# Designing a helical minibinder for a Nocardioides TadE-like protein

The site on this TadE-like domain-containing protein from Nocardioides posed two chemical problems at once. A binder had to cover a greasy helical stretch rich in leucine and phenylalanine, and also accommodate a neighbouring polar patch of glutamines, arginines and a glutamate. All structures and outcomes described here were computed, and none was tested by experiment.

Target sequence: MPLLFLILFGTLQYGFYFFSLQAGNQAAREAARRAAVGDMPTCTAFVDYVKSRVGRANFGNTITVKRTYTNAAPNTLPATEVGDLVTVTVSYRSIDMNVPFIPTPGGTAQIETSADTRVERVEALPAVAPETCS

Starting binder sequence: MSKKEAIKKMKKEMEKYYNKAKKIIKEIKKDVKEEKKENPEDRENLETQEEILEFMLKLLEIFEKFLKKLD

Structure prediction before any mutation:
């Protein structure tokens, strides 16, 4: 009986973690594609978009969103140009059911996912600086 | 502590985690179903999320049957 309990709840705990990871990866990829075309230039609009893509996969925990632009050419800060790299990082905790003898995935159930893409349009992009939106 | 008390205590703990998991999965499944209607371009990814949630619900159904056998 105790072994069956560990198998079932271990599988459920990692199921929640995988669900959160999959949703976070999707959210990061979609957000990077939108950022690449200059969509949602304000931090508020961008964070709201990411939160909508994560849905309930954060289980009510705080979502941290980072959007970073990196120059393709070494000499072009602070202005963002077409061809620069935009990186979106999405972080939040998944649920931890705190089941006895079942380890928490990743130690803390923390999800951190990133997606990269190249900037295609610059019309509404901010001057380049690392930006944390939450 | 007697065997009967130990089994009862274990059943109570299992029911706690079962109820918590069931509630969470059902709420998320409802939200994913609504999101799929509103965002048909995301259908494939949302169907993957639904499949994960359905699998987890099937595991809970098996677990519920074991809980009933602990009486």
């Amino acid at each position: 009986m105790p072994l069956l309990f560990l198998i079932l709840f271990g599988t459920l705990q990692y199921g929640f973690y995988f669900f959160s990871l999959q949703a976070g990866n999707q959210a990061a990829r979609e957000a990077a594609r939108r950022a690449a075309v200059g969509d949602m230039p304000t931090c508020t609009a961008f964070v709201d978009y990411v939160k909508s893509r994560v849905g309930r996969a954060n289980f009510g925990n705080t979502i941290t969103v980072k959007r970073t632009y990196t120059n393709a050419a070494p000499n072009t800060l602070p202005a963002t140009e077409v061809g620069d790299l935009v990186t979106v990082t999405v972080s939040y905790r998944s649920i931890d059911m705190n089941v006895p003898f079942i380890p928490t995935p990743g130690g803390t159930a923390q999800i951190e996912t990133s997606a990269d893409t190249r900037v295609e349009r610059v019309e509404a992009l901010p001057a380049v600086a690392p930006e944390t939106c939450s | 502590m007697s065997k009967k008390e130990a089994i009862k205590k274990m059943k109570k703990e299992m029911e706690k985690y079962y109820n918590k998991a069931k509630k969470i999965i059902k709420e998320i499944k409802k939200d994913v179903k609504e999101e799929k209607k509103e965002n048909p371009e995301d259908r494939e990814n949302l169907e993957t999320q639904e499949e994960i949630l359905e699998f987890m619900l099937k595991l809970l159904e098996i677990f519920e049957k074991f809980l009933k056998k602990l009486d």

The 71-residue binder began with two helices lying against the target. Helix 1 ran from target M1 and F5, past F16, to R53 and R56, while helix 2 ran back from target Q26, past F19 and L12, to L4. Each mutant was made from the baseline, meaning the best design up to that point, and compared with it. Mutations always refer to the binder, and target residues are marked as such.

1. M56W was expected to weaken binding. In helix 2, M56 had rested against target L12, G15 and F16, whereas the tryptophan mutant could not be placed reliably. Glycine leaves a shallow hollow on a helix, which may have suited a flexible methionine better than a rigid double ring. M56 stayed.

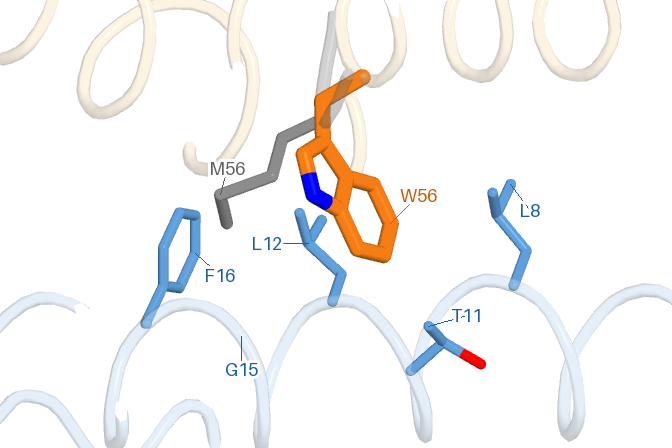
M56W near target L8, T11, L12, G15 and F16, with the old side chain in gray, the new one in orange and target residues in blue. Only one of the repeated predictions is pictured each time, with dashes for its possible hydrogen bonds; the discussion ignores those that don't recur across predictions.

2. N45D seemed to help predicted binding. N45, early in helix 2, had simply touched target Q26. Aspartate kept that contact and added a hydrogen bond to target Q22 and a salt bridge to target R29. Binder D42 also gained a salt bridge to target R33, although helix 1 lost some packing. A negative charge on a side chain of nearly unchanged size probably suited the nearby arginines. This mutant became the baseline.

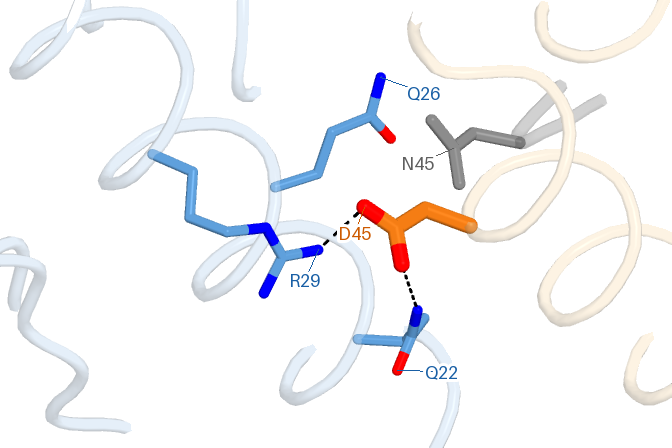
N45D beside target Q22, Q26 and R29.

3. Predicted affinity after L53F stood far below that of the baseline. L53 had pressed against target F19 from the middle of helix 2, and with phenylalanine there no dependable complex emerged. Aromatic rings can pair favorably, but this space may have been too tight for another ring. Leucine was retained.

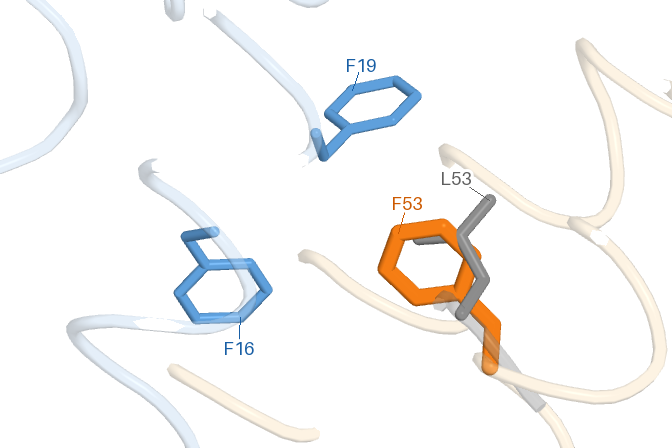
L53F with target F16 and F19.

4. The L59V mutant was modelled to associate more readily than the baseline. L59 in helix 2 had touched target L8, T11 and L12, and valine kept the leucines while letting go of the threonine. A shorter hydrophobic side chain may have let the helices settle together more comfortably, though the contacts alone did not explain the gain. L59V was carried forward.

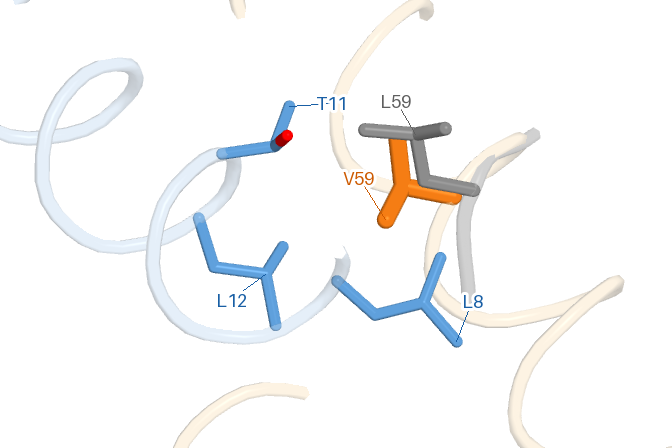
L59V facing target L8, T11 and L12.

5. I52K was expected to weaken binding severely. I52 in helix 2 had lain against target F19, and the lysine mutant had no trustworthy bound arrangement. The likely cost was bringing a charge, which prefers water, onto a greasy surface while giving up the fit of isoleucine. The mutation was dropped.

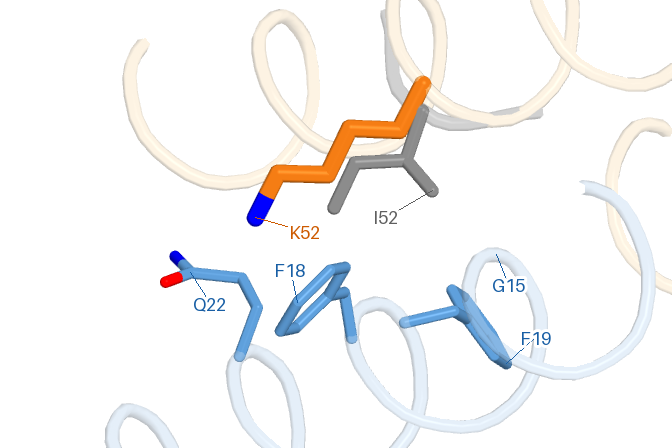
I52K, laid onto the earlier design's pose, near target G15, F18, F19 and Q22.

6. I62L seemed not to matter for predicted binding. I62, late in helix 2, had touched target L8, while leucine made no consistent contact. That this loss went unpenalized suggested a peripheral interaction. The baseline kept I62.

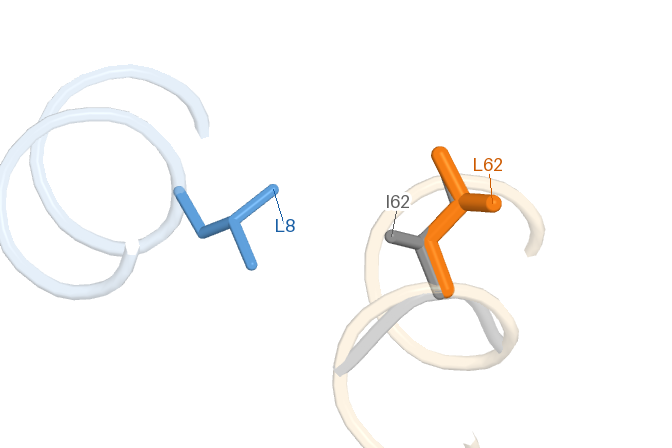
I62L and target L8.

7. Computed affinity after I52F fell far below that of the baseline. The contact between isoleucine and target F19 again gave way to an uncertain placement of the binder. Since both lysine and phenylalanine fared badly, position 52 appeared to need compact shape as well as hydrophobicity. I52 remained.

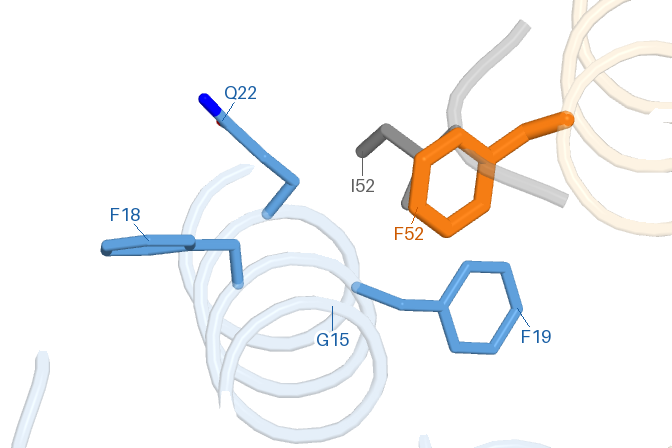
I52F among target G15, F18, F19 and Q22.

8. The M14H+N39H+F66E mutant was predicted to associate more readily than the baseline. In the loop between the helices, N39 had only grazed target R53, whereas histidine lay against it and formed a hydrogen bond. H14 in helix 1 kept methionine's contacts with target F5 and F9, and E66 in helix 2 kept phenylalanine's with target L4 and F5. Binder D42 also gained a hydrogen bond to target Q26. The richer polar network was a plausible cause, but no mutation was tested alone. All three entered the baseline.

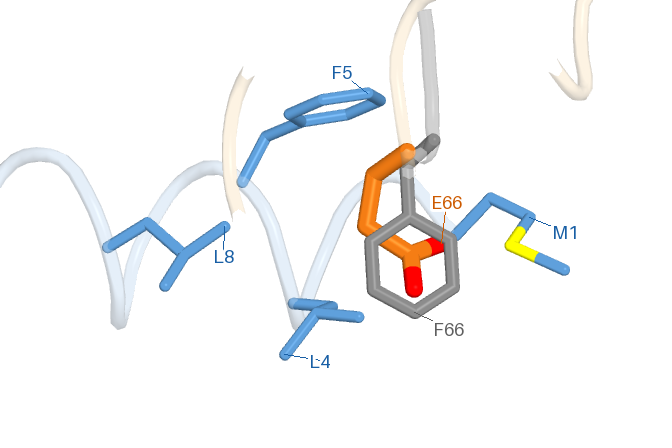
F66E near target M1, L4, F5 and L8.

9. M56N was expected to weaken binding. Asparagine still touched target L12 and G15 and hydrogen-bonded to that leucine's backbone, but lacked methionine's reach to target F16. Binder V59 also lost target L12. The new bond apparently did not repay the lost hydrophobic cover. Together with M56W, this suggested a preference for a long, slim, nonpolar side chain, and M56 was kept.

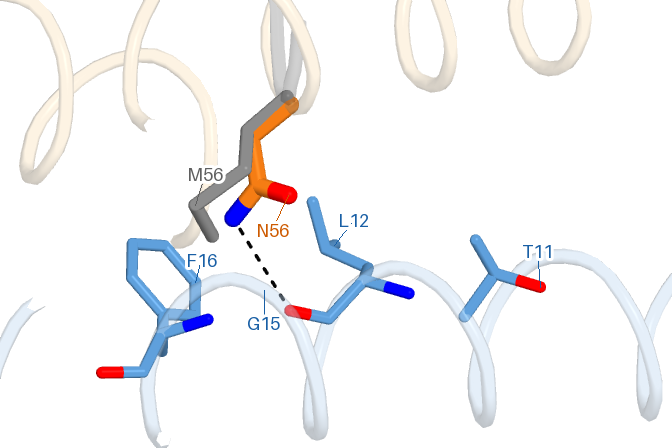
M56N against target T11, L12, G15 and F16.

10. Y17R+I28L+M56N seemed to make no net difference to predicted binding. In helix 1, R17 kept target F9 but lost tyrosine's contact with target V99, while L28 met target F19, R56 and F59 as isoleucine had. N56 behaved as before, and binder V32 newly reached target F19. Because M56N alone had been harmful, one or both of its companions probably compensated. The baseline was unchanged.

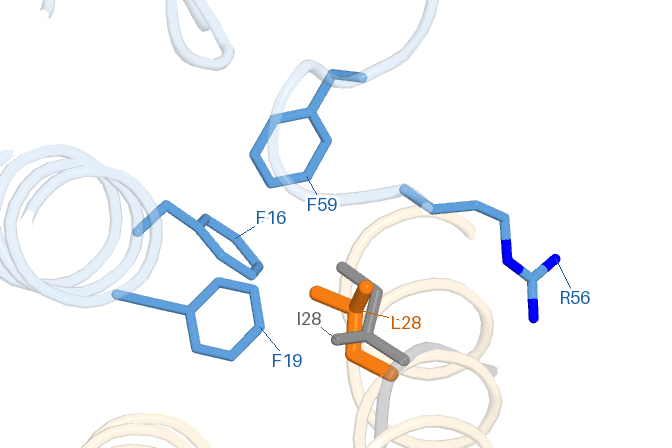
I28L with target F16, F19, R56 and F59.

11. Predicted affinity after T48I stood level with that of the baseline. Threonine and isoleucine both touched target Q22 from helix 2. Added hydrophobicity presumably had little to offer beside a polar glutamine, and T48 stayed.

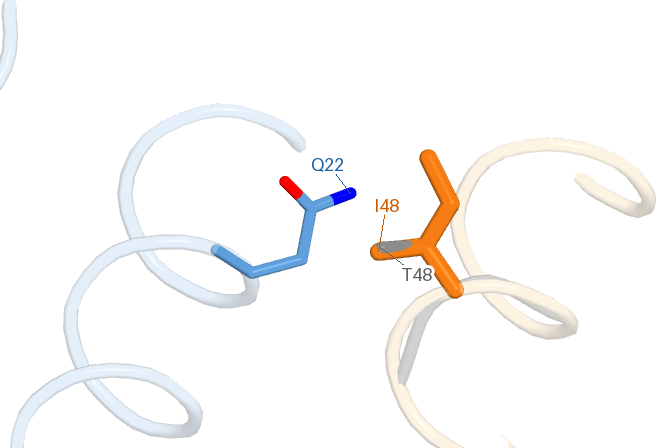
T48I next to target Q22.

12. The L46H+Q49L+F63Y mutant was modelled to associate less readily than the baseline. All three sites lay in helix 2. Position 46 only brushed target Q26 either way, and Y63 kept phenylalanine's contacts with target F5, L8, F9 and L12. L49 stayed against target F19, Q22 and A23 but could not make glutamine's hydrogen bond to target Q26. The bond from binder H39 to target R53 also disappeared. Lost hydrogen bonds or a tyrosine hydroxyl in greasy surroundings could have been responsible. The set was discarded.

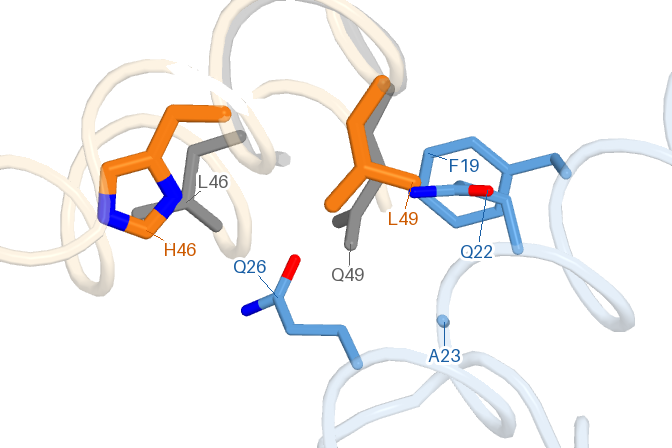
Q49L and L46H near target F19, Q22, A23 and Q26.

13. L67Y was expected to weaken binding. Both residues touched target F5 from the end of helix 2, but with tyrosine, binder I62 lost target L8 and binder E66 lost target F5. The larger ring may have pushed its neighbours off the surface. L67 was retained.

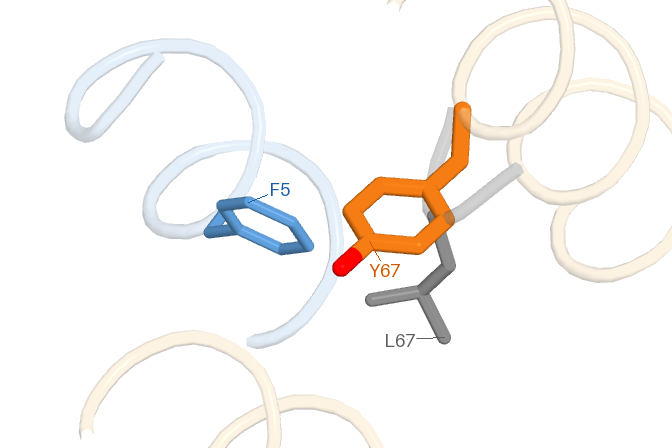
L67Y beside target F5.

14. H14I+K20M+K69T seemed not to matter for computed binding. In helix 1, I14 added target M1 to histidine's contacts with target F5 and F9, and M20 met target M97 where lysine had only skimmed target I95. Near the binder's end, T69 lost lysine's faint contact with target M1. Extra hydrophobic contact at these edges brought no evident net benefit, and none of the mutations was kept.

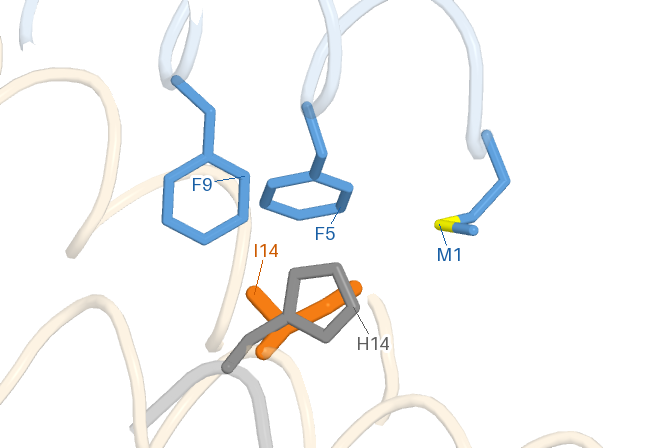
H14I with target M1, F5 and F9.

15. Predicted affinity after I28L+F63T+L70I stood above that of the baseline. L28 added target F16 to the existing contacts with target F19, R56 and F59. T63 kept only target F9, giving up phenylalanine's hold on target F5, L8 and L12, while position 70 in the tail still touched target F5. Binder Y18 and V32 newly reached target F9 and F19, respectively. Less bulk at 63 and a reshaped side chain at 28 may have seated helix 1 better, though their effects could not be separated. All three mutations were carried forward.

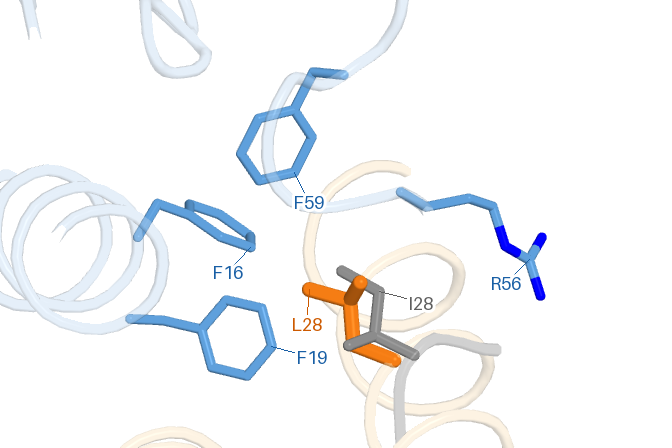
I28L amid target F16, F19, R56 and F59.

16. The D42S mutant was predicted to associate about as readily as the baseline. In the connecting loop, D42 had made a salt bridge to target R53 and a hydrogen bond to target Q26, but sat near the like charge of target E30. Serine instead hydrogen-bonded to that glutamate, and binder H39 regained its bond to target R53. Lost attraction and relieved repulsion may have cancelled. D42 stayed.

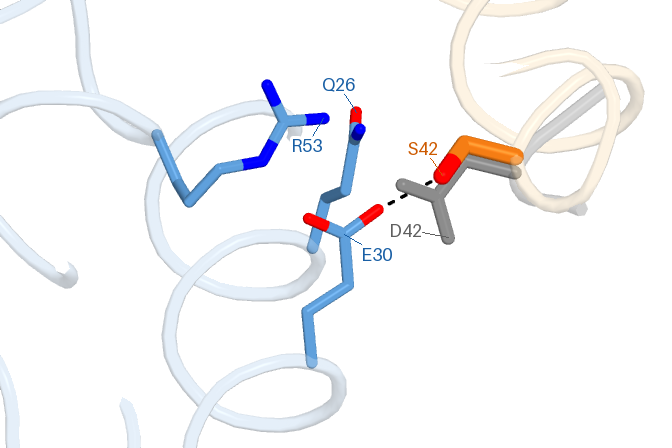
D42S near target Q26, E30 and R53.

17. L60F was expected to weaken binding. L60 in helix 2 had touched target L12, and phenylalanine extended to target L8 and T11 as well. However, helix 1 traded contacts: binder H14 and Y18 lost target F9 and binder A21 lost target M97, while binder M10 gained target M1 and F5. The ring probably enlarged its own footprint at the expense of the other helix's fit. The mutation was rejected.

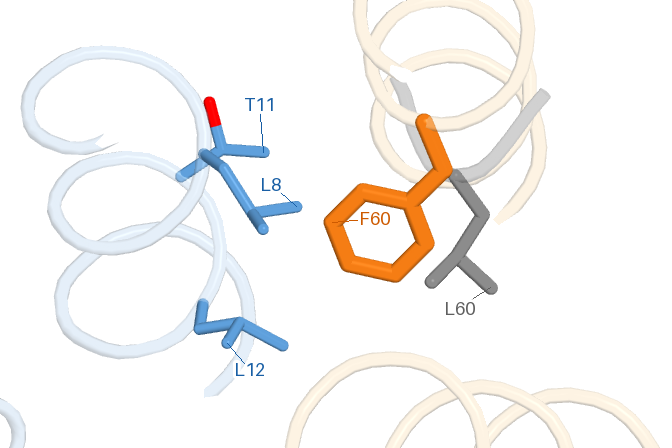
L60F facing target L8, T11 and L12.

The best design overall was mutant 15, which carried M14H+I28L+N39H+N45D+L59V+F63T+F66E+L70I relative to the start. It was predicted to bind far better than the starting design, and its interface was modelled with confidence.

Final binder sequence: MSKKEAIKKMKKEHEKYYNKAKKIIKELKKDVKEEKKEHPEDREDLETQEEILEFMLKVLEITEKELKKID

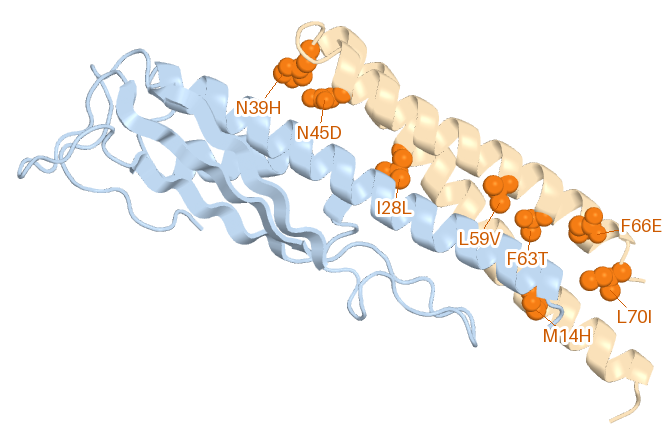
The final complex, with the target in pale blue, the binder in pale orange and side chains that differ from the start as orange spheres.

Against this target, the predictions favored a centre of aliphatic side chains: I52 and L53 against target F19, methionine at 56 across target L12, G15 and F16, and V59 and L60 beside target L12. Helix 1 completed that cover with A21, I24, I25 and L28 around target F16, although none of those was tested alone.

At the polar patch, they favored an aspartate at 45, within reach of target Q22 and R29. The best design also paired E27 and D31 with target R56, and E35 and H39 with target R53. Positions 42, 48 and 62 each tolerated the alternative tried, and polar residues at 14, 63 and 66 were accepted within improving combinations.

The predictions disfavored aromatic bulk at 52, 53, 56, 60 and 67, lysine at 52 and, as a lone change, asparagine at 56. For all its phenylalanines, the target was best served in these models by modestly sized nonpolar side chains along its greasy helix and acidic partners for its arginines.